Q: The target is a CRM domain-containing protein from Lachnospiraceae.

Target sequence: MKSYIADSKMRARIRSAAQSIDPVLSIGKNALTPEFTHSVEEYMEKHEIMKINVLKNCDEDLRELGNTIAERSNTELVQIIGRKIVLYKPAKEEKNRAF

Starting nanobody: QVQLVESGGGLVQAGGSLRLSCAASGRSISKDDVGWYRQAPGKQRELVAAIDNEGITYYGDFVKGRFTISRGNAKNTVYLQMNSLSVEDTAVYYCAAQRGFGEYGGPLPEEDYAYWGQGTQVTVSS

Predicted complex (target, then binder):
């Protein structure tokens, strides 16, 4: 599937904006349920960037975890910073897109 | 995204009881991890009680069965019932919340709560 992020310049702008965003969710073991995916989708209907905190007891590879979350929620994995996953999805209407 | 307001603190005699409330606004916290923390002057903030996203409760060792955390989801509120209070329980009590998913193997760590109340003073006189 084609990326939502057109180039490295756009990715850098999204990463810069993500620095000031607080995580809105925390996840532990076995968190990847339909309810979790729905919560990500609902949040991303109103926001283009989302930050998720991954607790230490979650032993999964964070890159693999972030890719799975992105795939299931139709978002794009932007970066992993420590134990935080950053997702992007453009607003449906182009006029509302910040990036 | 959520504002938390603690209430129910005050002055109480040793052996007495207080019920603290943590009322949320902005969104429902019925599926949040919610914790009560306290901080006495010159001491580090410490976990008093927590209720996780699945309803499992946790208590600091010093509680020794005296306190009970519970949810009043119809009122978007979490409570701390404190019984058999002693002077060592004198502190500012804070409520904290964060939406979480999955299993943590314990209470949500203090550093992972994004939303905190301003605190309510509990003073226990001898």
């Amino acid at each position: 599937m084609k990326s939502y992020i057109a180039d490295s310049k756009m990715r850098a702008r999204i990463r810069s904006a993500a620095q000031s965003i607080d995580p809105v969710l925390s996840i532990g073991k076995n968190a990847l349920t339909p309810e979790f995916t729905h919560s990500v989708e609902e949040y991303m209907e109103k926001h283009e960037i989302m930050k998720i905190n991954v607790l230490k007891n979650c032993d999964e590879d964070l890159r693999e975890l972030g890719n799975t979350i992105a795939e299931r929620s139709n978002t794009e994995l932007v970066q992993i910073i420590g134990r935080k996953i950053v997702l992007y999805k453009p607003a449906k209407e182009e006029k509302n897109r910040a990036f | 995204q959520v504002q938390l307001v603690e209430s129910g603190g005050g002055l109480v005699q040793a052996g007495g009881s207080l019920r603290l409330s943590c009322a949320a606004s902005g969104r429902s916290i019925s599926k949040d991890d919610v914790g009560w923390y306290r901080q006495a002057p010159g001491k580090q903030r410490e976990l008093v009680a927590a209720i996780d996203n699945e309803g499992i409760t946790y208590y600091g060792d010093f509680v020794k069965g005296r306190f009970t955390i519970s949810r009043g989801n119809a009122k978007n509120t979490v409570y701390l019932q404190m019984n058999s209070l002693s002077v060592e329980d004198t502190a500012v009590y804070y409520c904290a919340a964060q939406r979480g998913f999955g299993e943590y193997g314990g209470p949500l760590p203090e550093e992972d709560y994004a939303y905190w109340g301003q605190g309510t003073q509990v003073t226990v006189s001898s």

A: Every structure and binding outcome discussed here is a computational prediction, not an experimental measurement.

Q: With residues numbered sequentially along each chain, does the binder's F101Q variant retain less affinity than its parent, the starting design?

A: Yes, it is predicted to retain less. F101, in the binder's CDR3 loop, rests against target L25, A31, E35, F36 and S39, and pairs its backbone with S26 and G28. With glutamine there is no reliable pose, which suggests that a polar amide suits this partly hydrophobic patch poorly.

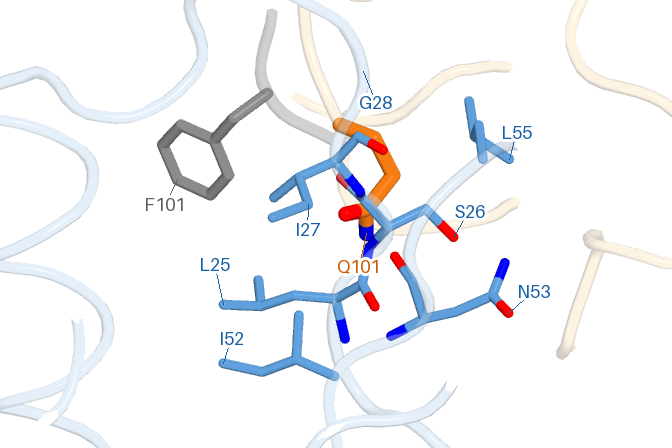
F101Q laid onto the parent's pose, with the old side chain gray, the new one orange and target residues, including L25, S26 and G28, blue. In every panel, a dashed line is a polar contact in that particular model; some don't hold up in repeat predictions, and the text doesn't count them.

Q: What is the expected outcome of G100R+L108D?

A: Binding is likely comparable, so the parent stays. Binder G100 only grazes target S26, whereas arginine reaches target L55. Meanwhile, aspartate gives up binder L108's contact with that same leucine. A gain and a loss may be cancelling out.

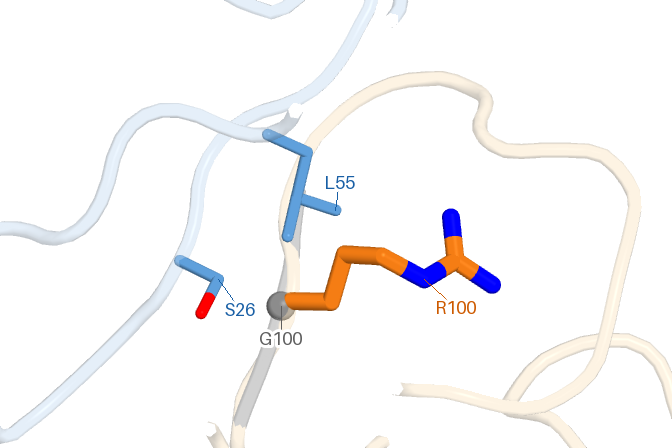
G100R beside target S26 and L55.

Q: Consider Q98M+F101A+E103L. Does it raise, lower or preserve binding?

A: It lowers predicted binding, and the variant cannot be placed with confidence. In the parent, Q98 skims target residues 23 to 26, F101 covers the patch around target L25, and E103 hydrogen-bonds to target K29, N30 and N57. Losing the ring is a plausible cause, but any of the three substitutions could contribute.

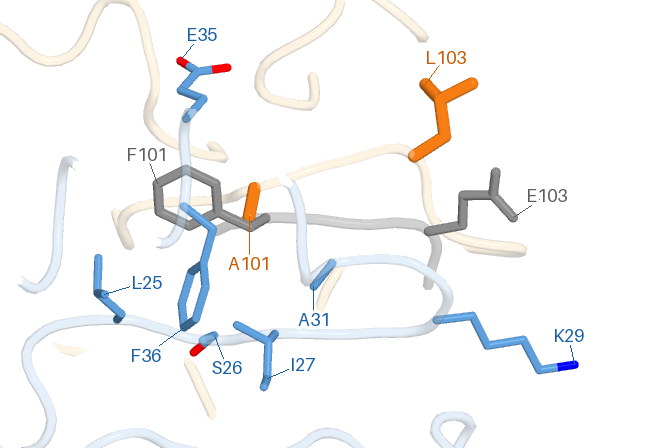
F101A+E103L laid onto the parent's pose, near target L25, K29 and F36.

Q: Would skipping R99L+D112R mean missing a better binder?

A: No, binding is expected to decline, and no dependable pose emerges. Binder R99 forms a salt bridge with target E35, which leucine cannot do. Binder D112 hydrogen-bonds to target N53, and arginine is much longer and opposite in charge. Either change might be responsible.

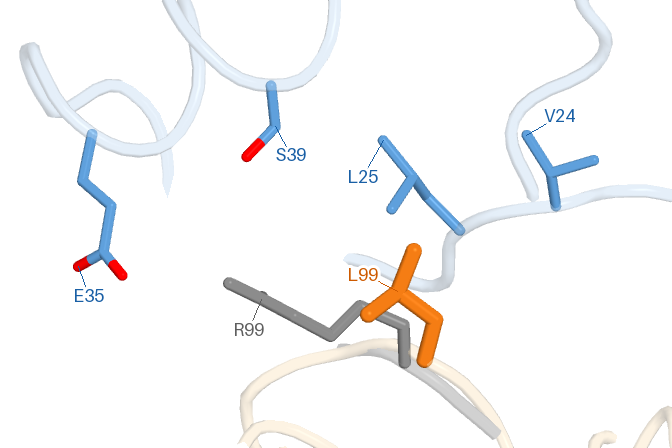
R99L laid onto the parent's pose, near target L25 and E35.

Q: What happens to affinity when G100V is introduced?

A: Predicted affinity rises sharply, and this variant becomes the parent. The contacts hardly explain it: valine only brushes target S26, as glycine does, and L55. Elsewhere, binder Y104 trades target G28 for N57, and binder F101 leaves target A31. Perhaps a beta-branched residue in place of flexible glycine steadies the stretch that pairs with the target's backbone.

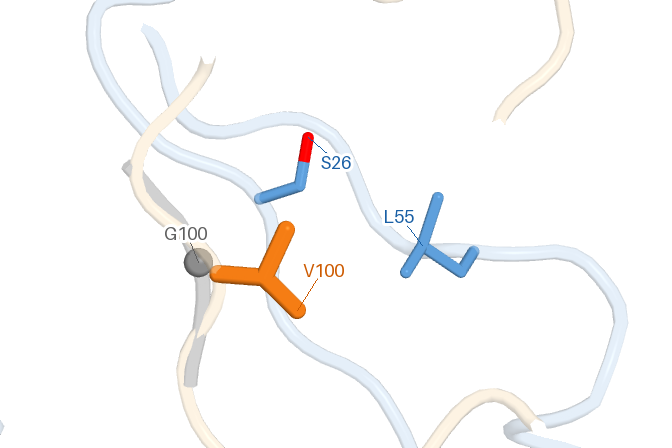
G100V beside target S26 and L55.

Q: Does Q98A+F101I retain less affinity than this parent?

A: Yes, far less is predicted. Alanine loses binder Q98's hydrogen bond to target S26 and its contact with L25. Isoleucine keeps the backbone pairing and still meets target L25 and F36, but exchanges S39 for A31. The cost of each substitution cannot be separated here.

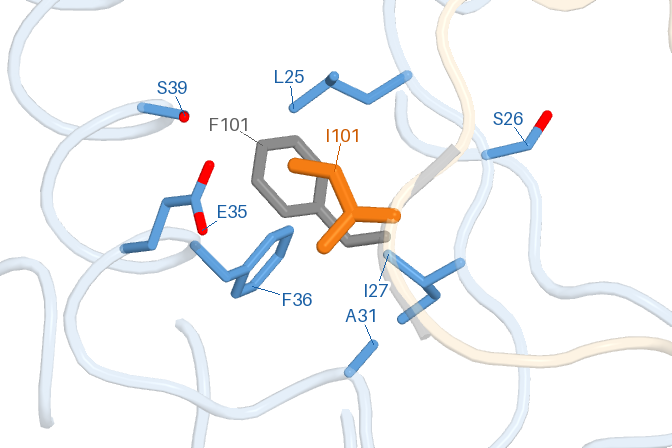
F101I among target L25, A31, F36 and S39.

Q: How should F101I+E103F compare with the parent?

A: Its predicted binding is impaired. Isoleucine again exchanges target S39 for A31, while phenylalanine keeps binder E103's backbone hydrogen bonds with target K29 and N57. Removing a negative charge near a target lysine may hurt, though the contacts show no clear cause.

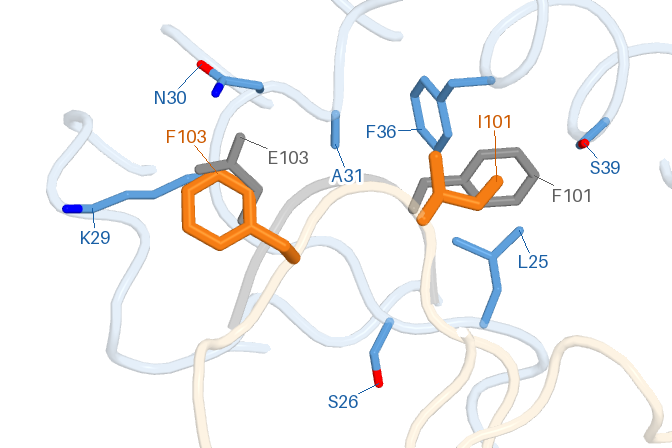
F101I+E103F with target L25, K29, N30 and F36.

Q: Take Y104T. Does it raise, lower or preserve binding?

A: It raises computed binding and is carried forward. Threonine keeps the contact with target L55 and the backbone hydrogen bond to N57, giving up tyrosine's packing there. Binder V100 now settles against target S26, and binder E103 gains contact with target K29 and a hydrogen bond to N30. The smaller side chain may let the loop sit closer.

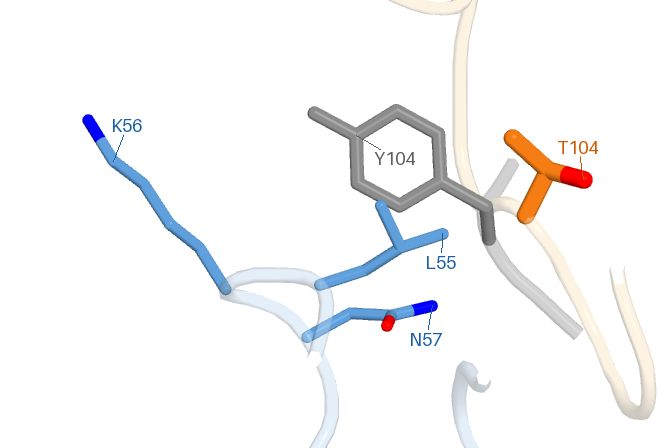
Y104T beside target L55, K56 and N57.

Q: If I drop F101L+D112L, do I miss a better binder?

A: No, modelled binding declines. Leucine at binder position 101 keeps most of the ring's contacts but no longer reaches target S39. Leucine at 112 loses aspartate's hydrogen bond to target N53 and makes only glancing contact. Either loss could matter.

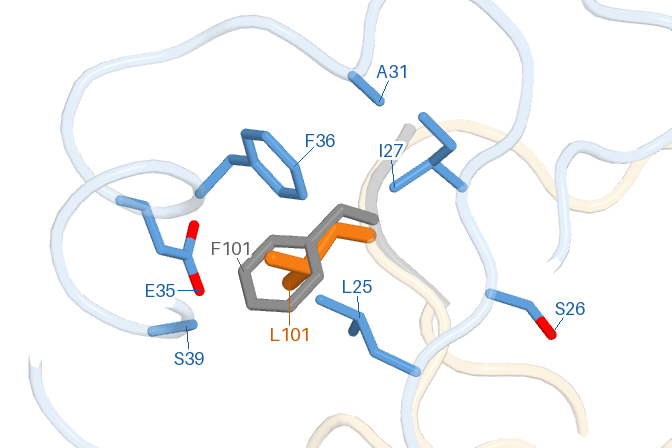
F101L among target L25, E35, F36 and S39.

Q: What does D112Q do to affinity?

A: Predicted affinity holds steady, and the parent is kept. Glutamine preserves the hydrogen bond to target N53 and picks up target L55 as binder T104 lets go of it. The negative charge at 112 therefore seems dispensable.

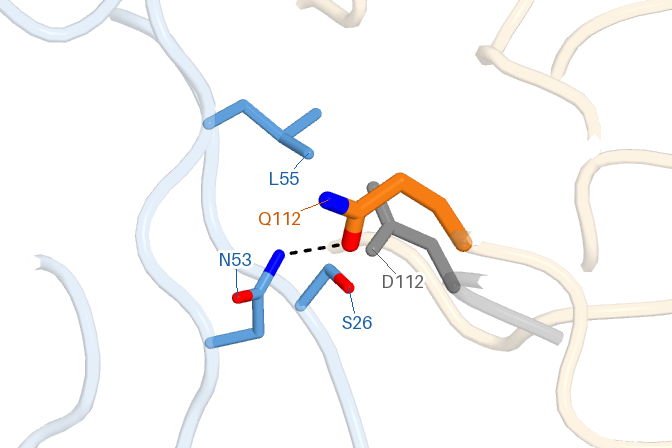
D112Q beside target S26, N53 and L55.

Q: Does F101Y+D112T retain less affinity than the parent?

A: No, it is predicted to hold more, and both substitutions carry forward. Tyrosine keeps phenylalanine's contacts and adds a hydrogen bond to target S39. Threonine loses the bond to target N53, while binder Q98 gains one to the backbone of target S26. A hydroxyl suits the polar rim of a hydrophobic patch, but tyrosine's own contribution is not isolated.

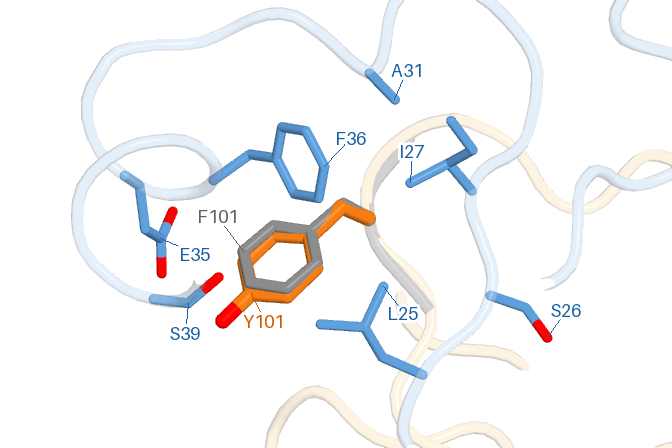
F101Y among target L25, F36 and S39.

Q: What outcome is expected for E103D+L108W?

A: Binding is likely to be severely impaired. Aspartate keeps binder E103's backbone bonds but, being shorter, loses the hydrogen bond to target N30 and the packing against K29. Tryptophan meets target L55 just as leucine does. Binder T112 also gains that contact, and binder Q98 loses its bond to the target's backbone. Lost reach, added bulk or both may be at fault.

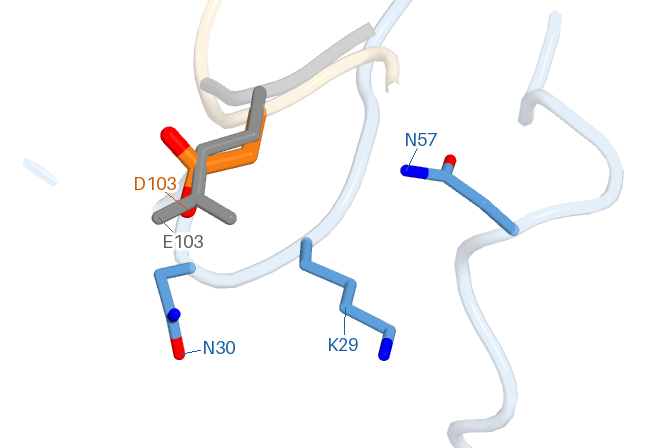
E103D beside target K29, N30 and N57.

Q: Consider V100N+G102Y. Is binding raised, lowered or preserved?

A: It is greatly lowered in the prediction, with no trustworthy pose. In the parent, V100 lies against target S26, and G102 passes close to target K29, N30 and A31. Asparagine may forfeit valine's steadying effect, or tyrosine may not fit where glycine does.

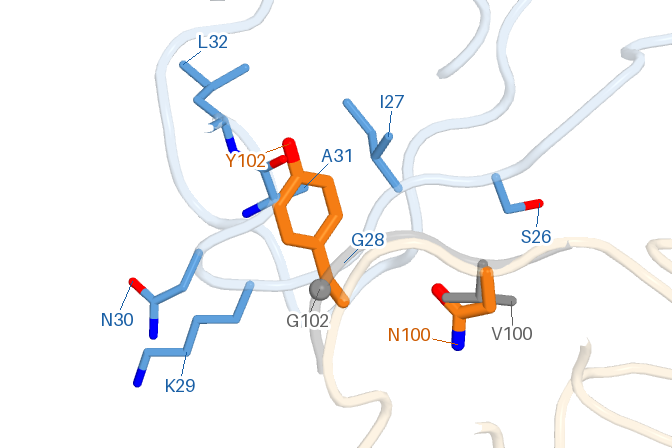
V100N+G102Y laid onto the parent's pose, near target S26, K29, N30 and A31.

Q: Would leaving out T112D+A114F+Y115M mean missing a better binder?

A: Yes, it is predicted to bind better and becomes the parent. Aspartate restores the hydrogen bond to target N53 and touches L55. Where binder A114 scarcely reaches target P23, phenylalanine spreads across P23, N53 and K84. Binder position 115 makes no lasting contact either way. Binder E111 gains a salt bridge with target K56, although binder Q98 and E103 shed some contacts. The newly covered surface plausibly helps, but the gain belongs to the three substitutions together.

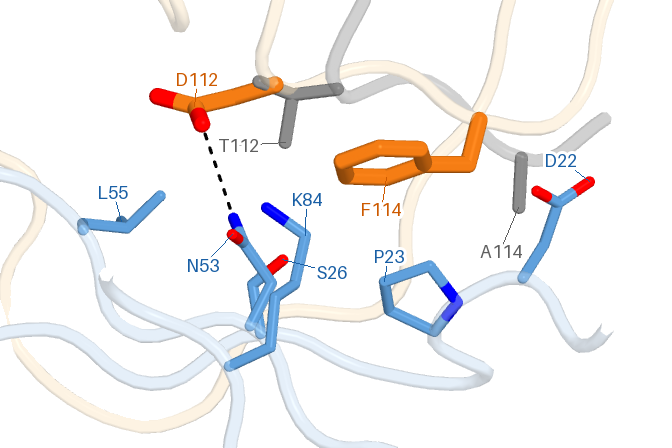
T112D+A114F with target P23, N53, L55 and K84.

Q: What happens to affinity with Y101I?

A: Computed affinity stays about the same, so tyrosine remains. Isoleucine loses target S39, hydrogen bond included, but gains A31 and keeps L25, F36 and the backbone pairing. Binder Q98 adds a hydrogen bond to the backbone of target P23. A ring thus seems unnecessary in this parent, and the earlier isoleucine variants may have suffered from their accompanying substitutions or a different background.

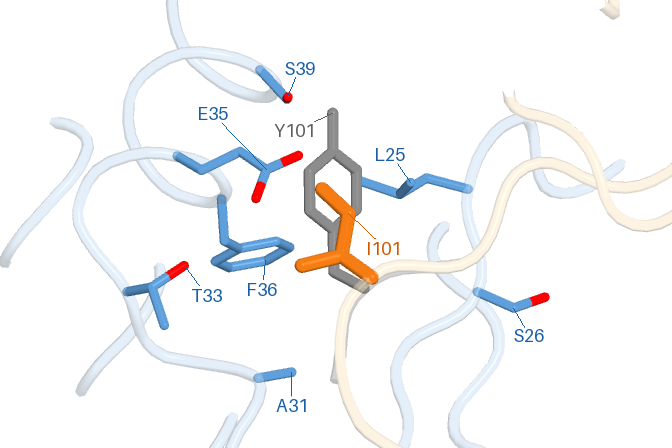
Y101I among target L25, A31, F36 and S39.

Q: Does F114E retain less affinity than the parent?

A: Yes, it is expected to retain much less. Glutamate still touches target P23 but loses N53 and K84, and it lies against target D22, where like charges probably repel. Binder E111 loses its salt bridge, and binder D112 its contact with target L55. A salt bridge gained between binder K31 and target E35 apparently cannot compensate.

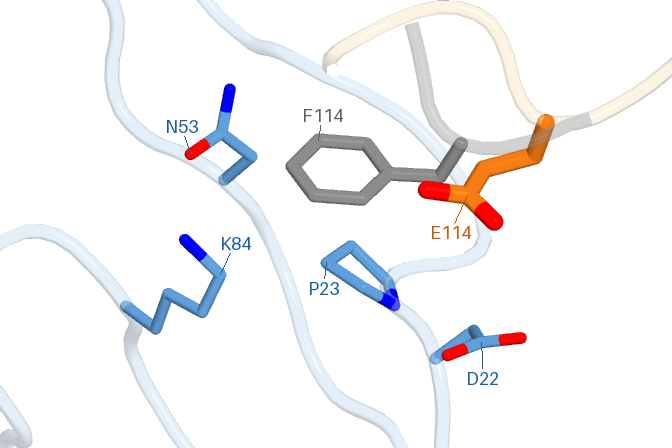
F114E beside target D22, P23, N53 and K84.

Q: Which design ranks best overall?

A: The one carrying G100V+F101Y+Y104T+A114F+Y115M, with position 112 back at aspartate. It is predicted to bind far better than the start, and its interface is modelled with confidence.

Its sequence: QVQLVESGGGLVQAGGSLRLSCAASGRSISKDDVGWYRQAPGKQRELVAAIDNEGITYYGDFVKGRFTISRGNAKNTVYLQMNSLSVEDTAVYYCAAQRVYGETGGPLPEEDYFMWGQGTQVTVSS

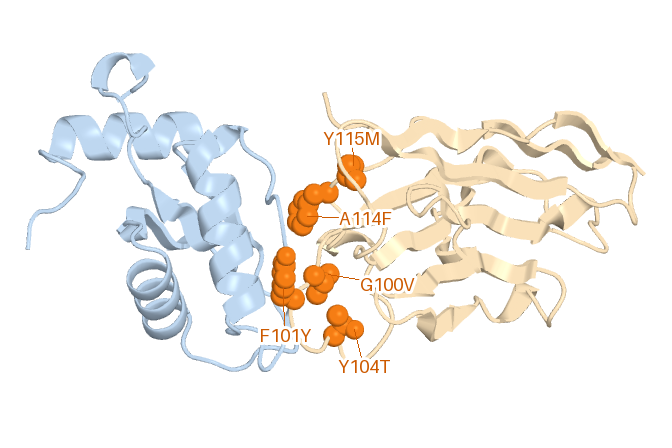
The whole final complex, with the target pale blue, the binder pale orange and side chains that differ from the start as orange spheres.

Q: What does this target want from a binder?

A: The predictions favor a CDR3 whose positions 99, 101 and 103 pair with the backbone of target S26, G28 and K29. The clearest side-chain preferences, each from a single substitution, are valine over glycine at binder position 100 and threonine over tyrosine at 104. Position 101 is best served by a sizeable hydrophobic group against target L25 and F36, with tyrosine and isoleucine comparable in the final design.

With less certainty, because substitutions come in groups, they favor binder Q98 bonding to target S26, arginine at 99, a glutamate at 103 long enough to reach target N30, and leucine at 108 against target L55. Aspartate or glutamine at 112 can bond to target N53, and phenylalanine at 114 covers target P23 and K84.

They disfavor glutamine at 101 and, strongly, a negative charge at 114 beside target D22. Alanine at 101, asparagine at 100 and large aromatic rings at 102 or 108 appear only in combinations predicted to bind worse, so they too call for caution.